# Fitting a minibinder to the surface of Rnk

The surface this binder covers on Rnk, the regulator of nucleoside diphosphate kinase from Gammaproteobacteria, consists mostly of loops, with short stretches of strand and helix between them. It offers nonpolar side chains, several prolines, some acidic groups and exposed backbone. The binder is an 86-residue miniprotein with two main helices.

Target sequence: MKAPKIIISEIDLERLERLLESLPANAFPGRAALEAELDRADIVPAAQMPANVVTMNSEVKFRVSSSNDTFCLRLVYPKDATGEGTISILAPVGSALLGLSQGDQIEWPGPGGTMVKVCIEEIVYQPERSGDFHR

Starting binder: SKPLTYEDLYEIALIQYNLNNKLAKKQMEERLARIQKEAEEGGGEETEEEVEAKKREAVEAYELFMDHFQWELEYLEKLIEEERAQ

Backbone model:
Amino acid sequence: MKAPKIIISEIDLERLERLLESLPANAFPGRAALEAELDRADIVPAAQMPANVVTMNSEVKFRVSSSNDTFCLRLVYPKDATGEGTISILAPVGSALLGLSQGDQIEWPGPGGTMVKVCIEEIVYQPERSGDFHR
Amino acid sequence: SKPLTYEDLYEIALIQYNLNNKLAKKQMEERLARIQKEAEEGGGEETEEEVEAKKREAVEAYELFMDHFQWELEYLEKLIEEERAQ
Repeated sequence: MKAPKIIISEIDLERLERLLESLPANAFPGRAALEAELDRADIVPAAQMPANVVTMNSEVKFRVSSSNDTFCLRLVYPKDATGEGTISILAPVGSALLGLSQGDQIEWPGPGGTMVKVCIEEIVYQPERSGDFHR
Repeated sequence: SKPLTYEDLYEIALIQYNLNNKLAKKQMEERLARIQKEAEEGGGEETEEEVEAKKREAVEAYELFMDHFQWELEYLEKLIEEERAQ
């Protein structure tokens, strides 16, 4: 069984496609996977985005599965990656975050190919839920 | 808007690495201080080995958090090197 299609807003899709067109072919390791997800995604108007889905500019609270530690990162376009507590869509984990839901797990790569599971505990801020469609 | 180069992407990744390192290191140091304080206030319920294990976990979590930002920098460094060699 294939993973469910992600849901992405028309605005995020348009901006992501423009970003990808502006990048060198191998600009980031997650490029092929991101493009594949975008090609099969369910596309909706921003106003119809489910509130529990990671979108561009969402602030996400993570929990490391082996402990009670949490941290927050905001998923951003590269031009906005100059703020504290941001992760670029081009970063390895960043490209895997888009479209995930609260409760989903991601693998956080470590040295020597070690992977640790990190859970999306909360989407602290989602532009679409807050009506911030211009960002 | 002009296309981004690998050097542009590296600069962005480096800024992000440095800012997130500052944040993660501060959080690790606060966790280490909390572990020490709780051990002192807990009246000896934890062994020295249990306290040190908690401290090691805090350091490892910090290192894990930073590893993917490090991988991004290394990935881009390789691409820049390959481009310059052509």

All structures and outcomes here come from computation, and none has been measured in the laboratory. Each variant is built on the template, meaning the best design so far, and compared with it. Substitutions always refer to the binder. The starting design cannot be placed reliably on Rnk, so its residues have no dependable contacts to describe.

## The binder's helices and N-terminal loop

What does Y75L do to the second helix? Trading this tyrosine for leucine is predicted to be deleterious. The variant has no reliable placement either, so the loss of the ring cannot be tied to a particular contact.

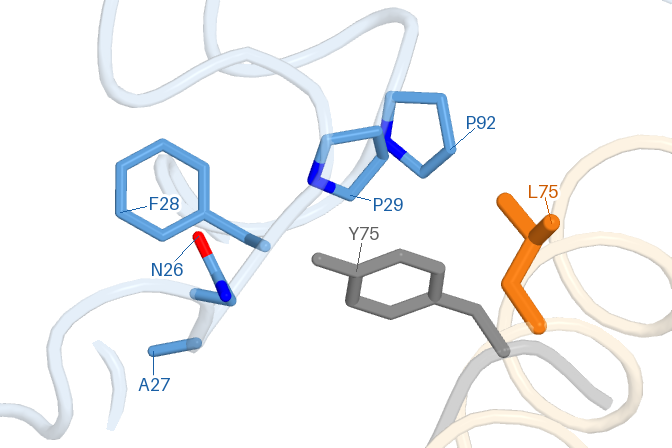
Y75L near target N26, A27, F28, P29 and P92, with the old side chain in gray, the new one in orange and target residues in blue, as in all the close-ups. Throughout, dashed lines are the polar contacts of just the one model drawn; a bond that most other predictions lack is treated as absent in the text.

How does L4P, in the loop before the first helix, compare? It ranks worse. Proline restricts the backbone and removes an amide hydrogen, but with the binding mode unresolved, neither effect can be blamed.

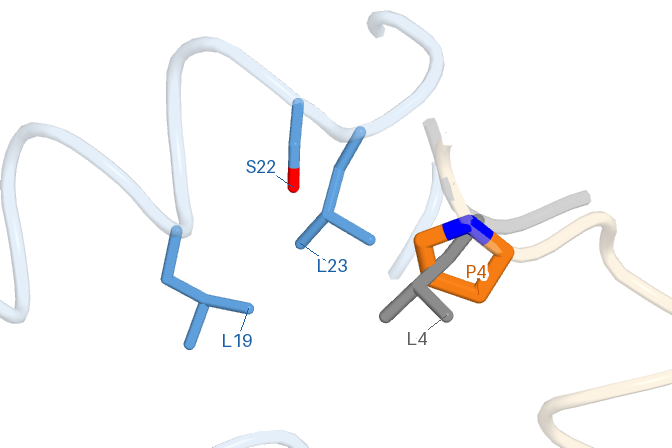
L4P beside target L19, S22 and L23.

What happens when Q16V replaces a glutamine in the first helix? The prediction is deleterious, and the binder's position stays uncertain. Valine has no hydrogen-bonding side chain and suits helices less well, either of which might matter.

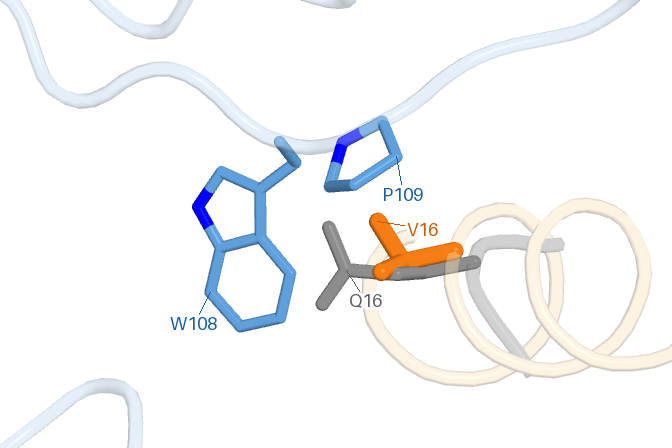
Q16V with target W108 and P109, the old binder superimposed on the new pose.

What comes of L9R+N20D+L64I? This adds opposite charges to the first helix and a beta-branched residue to the second. The variant ranks worse and finds no settled position, and the three effects cannot be separated.

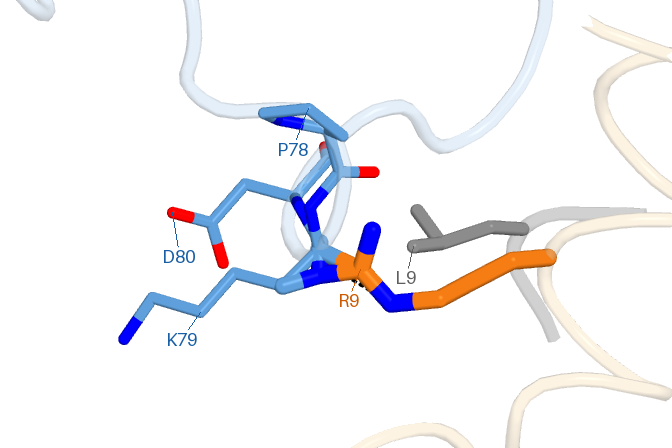
L9R with target P78, K79 and D80, the old binder superimposed on the new pose.

How does a negative charge, L9E, fare by itself? It is predicted to be deleterious, again without a trustworthy complex. Both variants with a charge at binder position 9 fall behind, a tentative sign that it prefers a nonpolar residue.

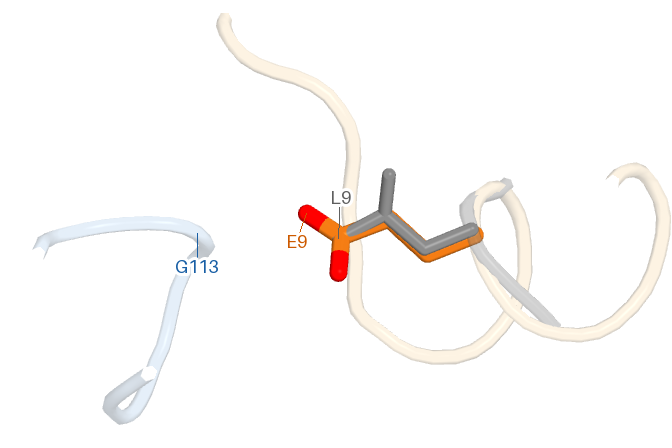
L9E with target G113, the old binder superimposed on the new pose.

What is the effect of F65H in the second helix? Exchanging phenylalanine for a smaller, polar ring ranks worse. The docking remains too uncertain to explain why.

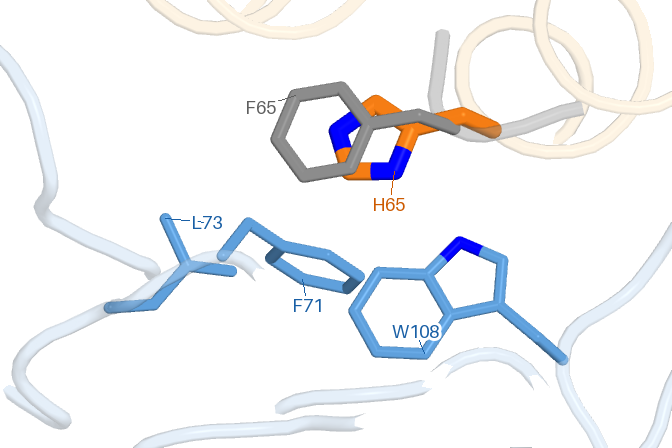
F65H near target F71, L73 and W108.

What about F69N, one turn further along? Putting a small amide in place of this phenylalanine is predicted to be deleterious. Lost nonpolar surface is a possible cause, though no dependable pose shows it. The starting design remains the template.

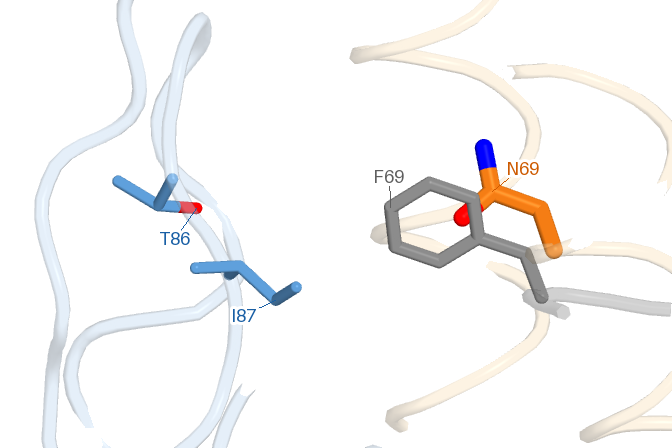
F69N near target T86 and I87.

## Around target F71 and the neighboring loops

How does F65L, an aliphatic replacement for the phenylalanine in the second helix, perform? It ranks far better and becomes the template. The binder now takes a well-defined position, with L65 resting against target F62, F71 and W108. Leucine may fit this aromatic patch more easily than a rigid, flat ring while keeping it covered with nonpolar surface. That would account for its advantage over both phenylalanine and histidine.

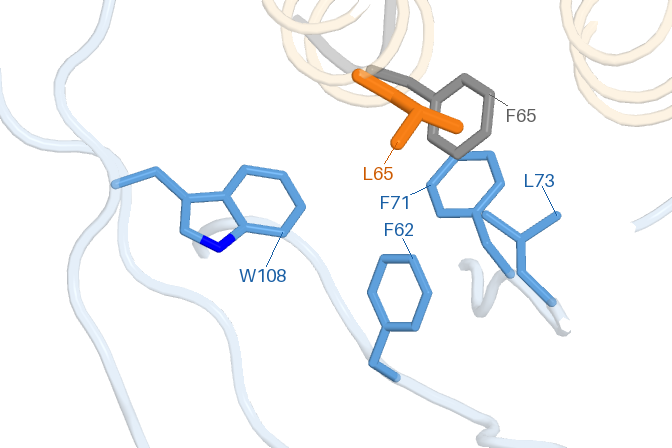
F65L among target F62, F71, L73 and W108.

What follows from P3G+Q16D+Y62R? In the template, binder P3 only grazes target S22, and binder Y62 only grazes target F71. Binder Q16 lies against target A81 and I87, and it hydrogen-bonds to the backbone of target A81, T86 and S88 and to the T86 side chain.

The combination is predicted to be strongly deleterious, and the defined pose disappears. Q16D is a natural suspect, since aspartate is shorter and cannot donate hydrogen bonds as glutamine does. The other substitutions could also contribute, however.

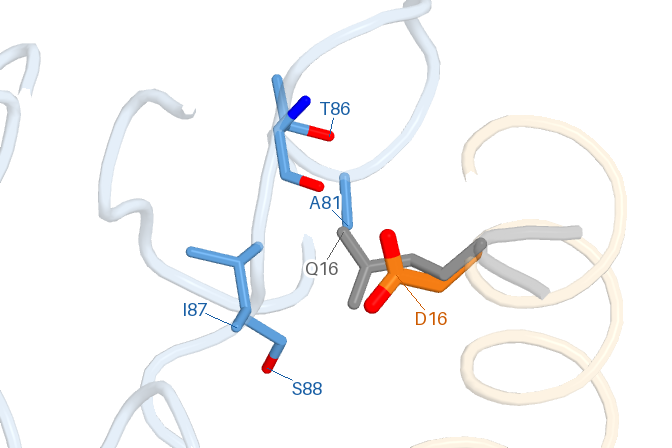
Q16D beside target A81, T86, I87 and S88.

What does R31H change? Binder R31, in the first helix, lies against target D69 and forms a salt bridge with it. The variant ranks better and is carried forward.

Histidine stays against target D69, now with a hydrogen bond. Elsewhere, binder H68 gains contact with target P92, while binder L4 loses a backbone-to-backbone hydrogen bond with target S22. The gain may come from a small shift of the whole binder, since the local exchange does not obviously explain it.

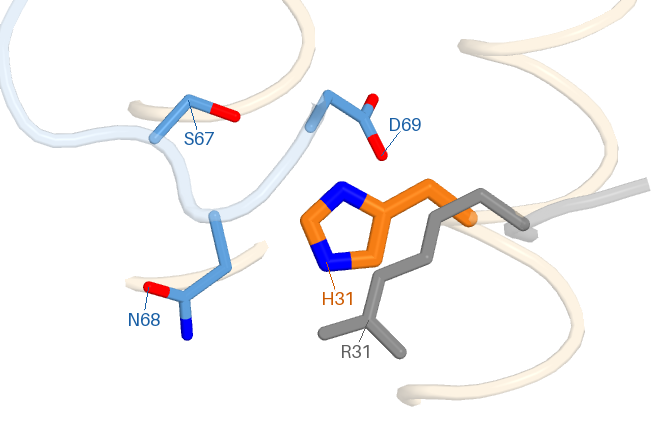
R31H beside target S67, N68 and D69.

## The patch around target P92

How does H68L affect the second helix? Binder H68 sits against target P92, V93, G110 and V116. The substitution is predicted to be beneficial and joins the template.

Leucine keeps contact with target P92 and V116, and binder A61 now reaches target D69. Although leucine touches less of the patch, it probably matches it better: proline and valine side chains offer no partners for histidine's polar nitrogens.

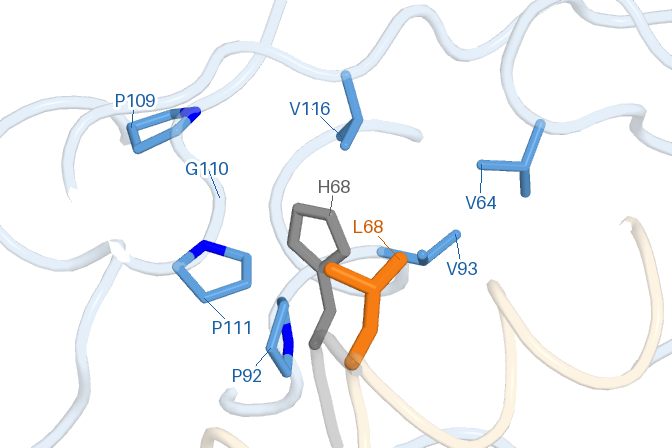
H68L amid target V64, P92, V93, P109, G110, P111 and V116.

## The edges of the interface

What is the result of L4P+H31R+L79A? Binder L4 rests on target L23, binder H31 hydrogen-bonds to target D69, and binder L79, in the second helix, just brushes target N26 and A27. Together the substitutions rank better, and all three enter the template.

Binder P4 lies against target S22, R31 restores the salt bridge to target D69, and A79 stays at the fringe of target N26. Binder Y6 now contacts target N26 and moves its hydrogen bond from the backbone of target A25 to that of N26, while binder E57 gains a hydrogen bond to target N68. Binder N20 loses contact with target L73, and binder Y75 loses its hydrogen bond to the target N26 backbone.

No single substitution can take the credit. L4P ranked worse in the starting design, and H31R undoes an earlier gain, so their effects may depend on context or be outweighed by L79A.

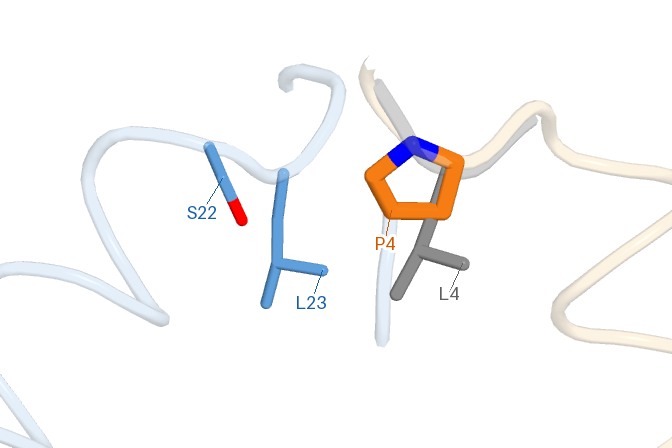
L4P beside target S22 and L23.

What does Y6L do near the start of the first helix? The tyrosine lies against target P24 and N26 and hydrogen-bonds to the N26 backbone. The change is predicted to be neutral, so the template keeps Y6.

Leucine retains only the contact with target P24. Binder L9 also comes away from target P24, and binder A61 from target D69. The tyrosine's hydrogen bond seems to add little, perhaps because water competes for it at this edge.

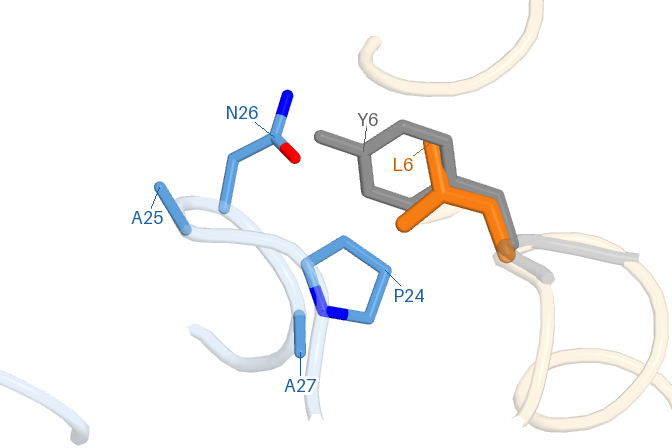
Y6L beside target P24, A25, N26 and A27.

How does I15V compare, where the isoleucine of the first helix meets target T82? It ranks about level with the template and is not kept. Valine still reaches target T82, which suggests that isoleucine's extra carbon is dispensable.

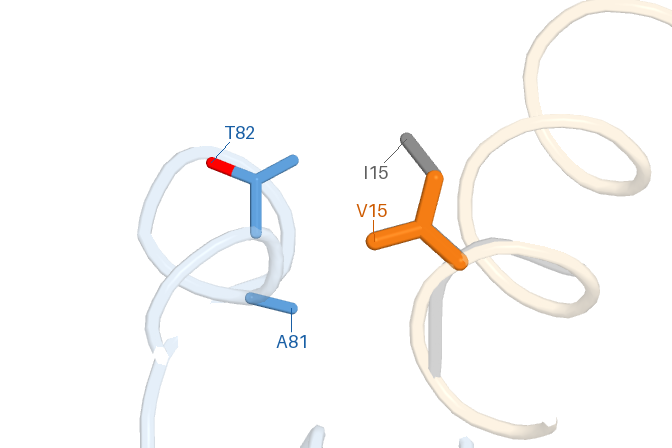
I15V beside target A81 and T82.

What happens with P4L+N20M+E72Q? Binder P4 touches target S22, binder N20 hydrogen-bonds to the target T86 backbone, and binder E72 rests on target P92. The predicted effect is neutral, and the template stands.

Binder L4 meets target L23 and P78, while M20 gives up the hydrogen bond and lies against target F71. Binder Q72 contacts target P29 and P92 and hydrogen-bonds to the target L90 backbone. Binder L23 and A24 also reach target F71, and binder K22 forms a salt bridge with target E84. Against this, binder L19 leaves target T82, binder A61 leaves target D69, and binder E57 loses its hydrogen bond to target N68. The gains and losses may simply cancel.

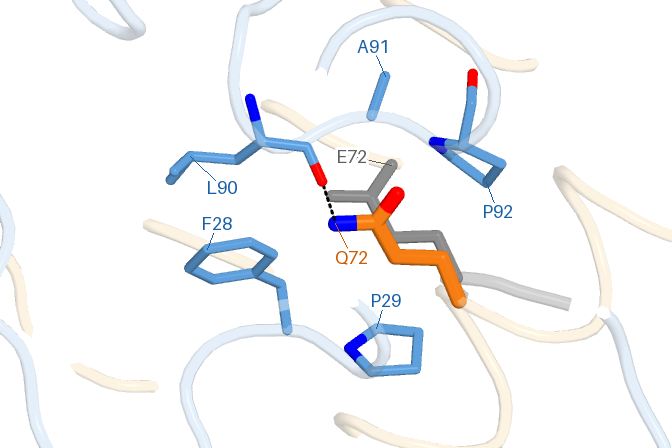
E72Q near target F28, P29, L90, A91 and P92.

How does L9F+E57T+L76I fare? Binder L9 nestles against target L23, P24 and A27. In the second helix, E57 contacts and hydrogen-bonds to target N68, and L76 rests on target A27. This variant ranks far worse and is set aside.

Binder F9 keeps target L23 but trades P24 and A27 for L90. Binder T57 touches target S67 in place of N68, and I76 only skims target A27. Binder Q27 loses its hydrogen bond to the target T70 backbone. New contacts, from binder Y6 to target A27, binder L65 to target F62 and binder L68 to target V93, do not make up the difference. The larger ring may shift the binder, and the two beta-branched residues may strain its helix, but their individual effects are unknown.

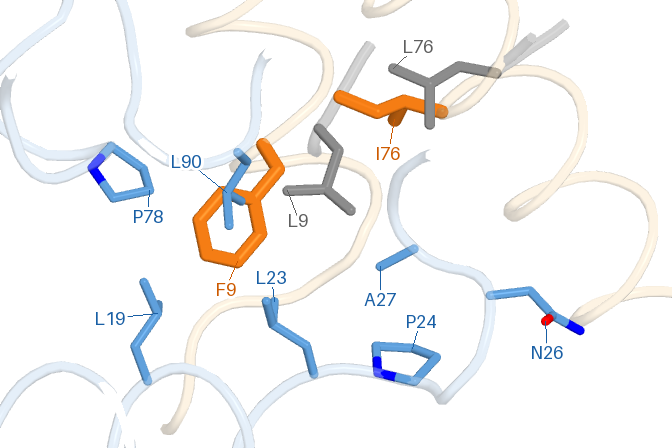
L9F and L76I with target L19, L23, P24, N26, A27, P78 and L90.

## The resulting complex

The best design overall carries L4P+F65L+H68L+L79A, with position 31 back at its original arginine. It ranks far better than the start and has a confidently predicted interface.

Final binder: SKPPTYEDLYEIALIQYNLNNKLAKKQMEERLARIQKEAEEGGGEETEEEVEAKKREAVEAYELLMDLFQWELEYLEKAIEEERAQ

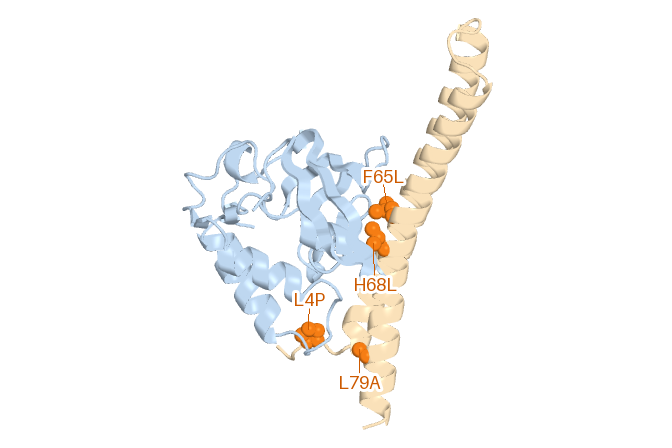
The whole final complex, with the target in pale blue, the binder in pale orange and side chains that differ from the start as orange spheres.

## What Rnk asks of a binder

The predictions most clearly favor leucine at two positions of the binder's second helix: 65, against target F71, and 68, against target P92. Nonpolar residues surround them in the modelled complex. Binder L64 meets target V64, binder F69 meets target I87 and A91, binder W71 covers target P29, P92 and the P109 to P111 stretch, and binder Y75 lies on target N26, F28 and P29. Their preferences are less certain, since they were changed only without a reliable pose or not at all.

On the first helix, the predictions support keeping glutamine at 16, to hydrogen-bond with the backbone of target A81, T86 and S88, and leucine at 9, against target L23, P24 and A27. At binder position 31, either arginine or histidine can offer target D69 a polar partner, and the preference may depend on context. Binder positions 6 and 15 tolerate somewhat smaller nonpolar residues.

The predictions disfavor phenylalanine or histidine at binder position 65 and histidine at 68. More tentatively, they argue against a charge at 9, valine or aspartate at 16, and combining a bulkier residue at 9 with beta-branched ones at 57 and 76. Throughout, they appear to favor side chains that match the target's shape and polarity over those that merely touch more of it.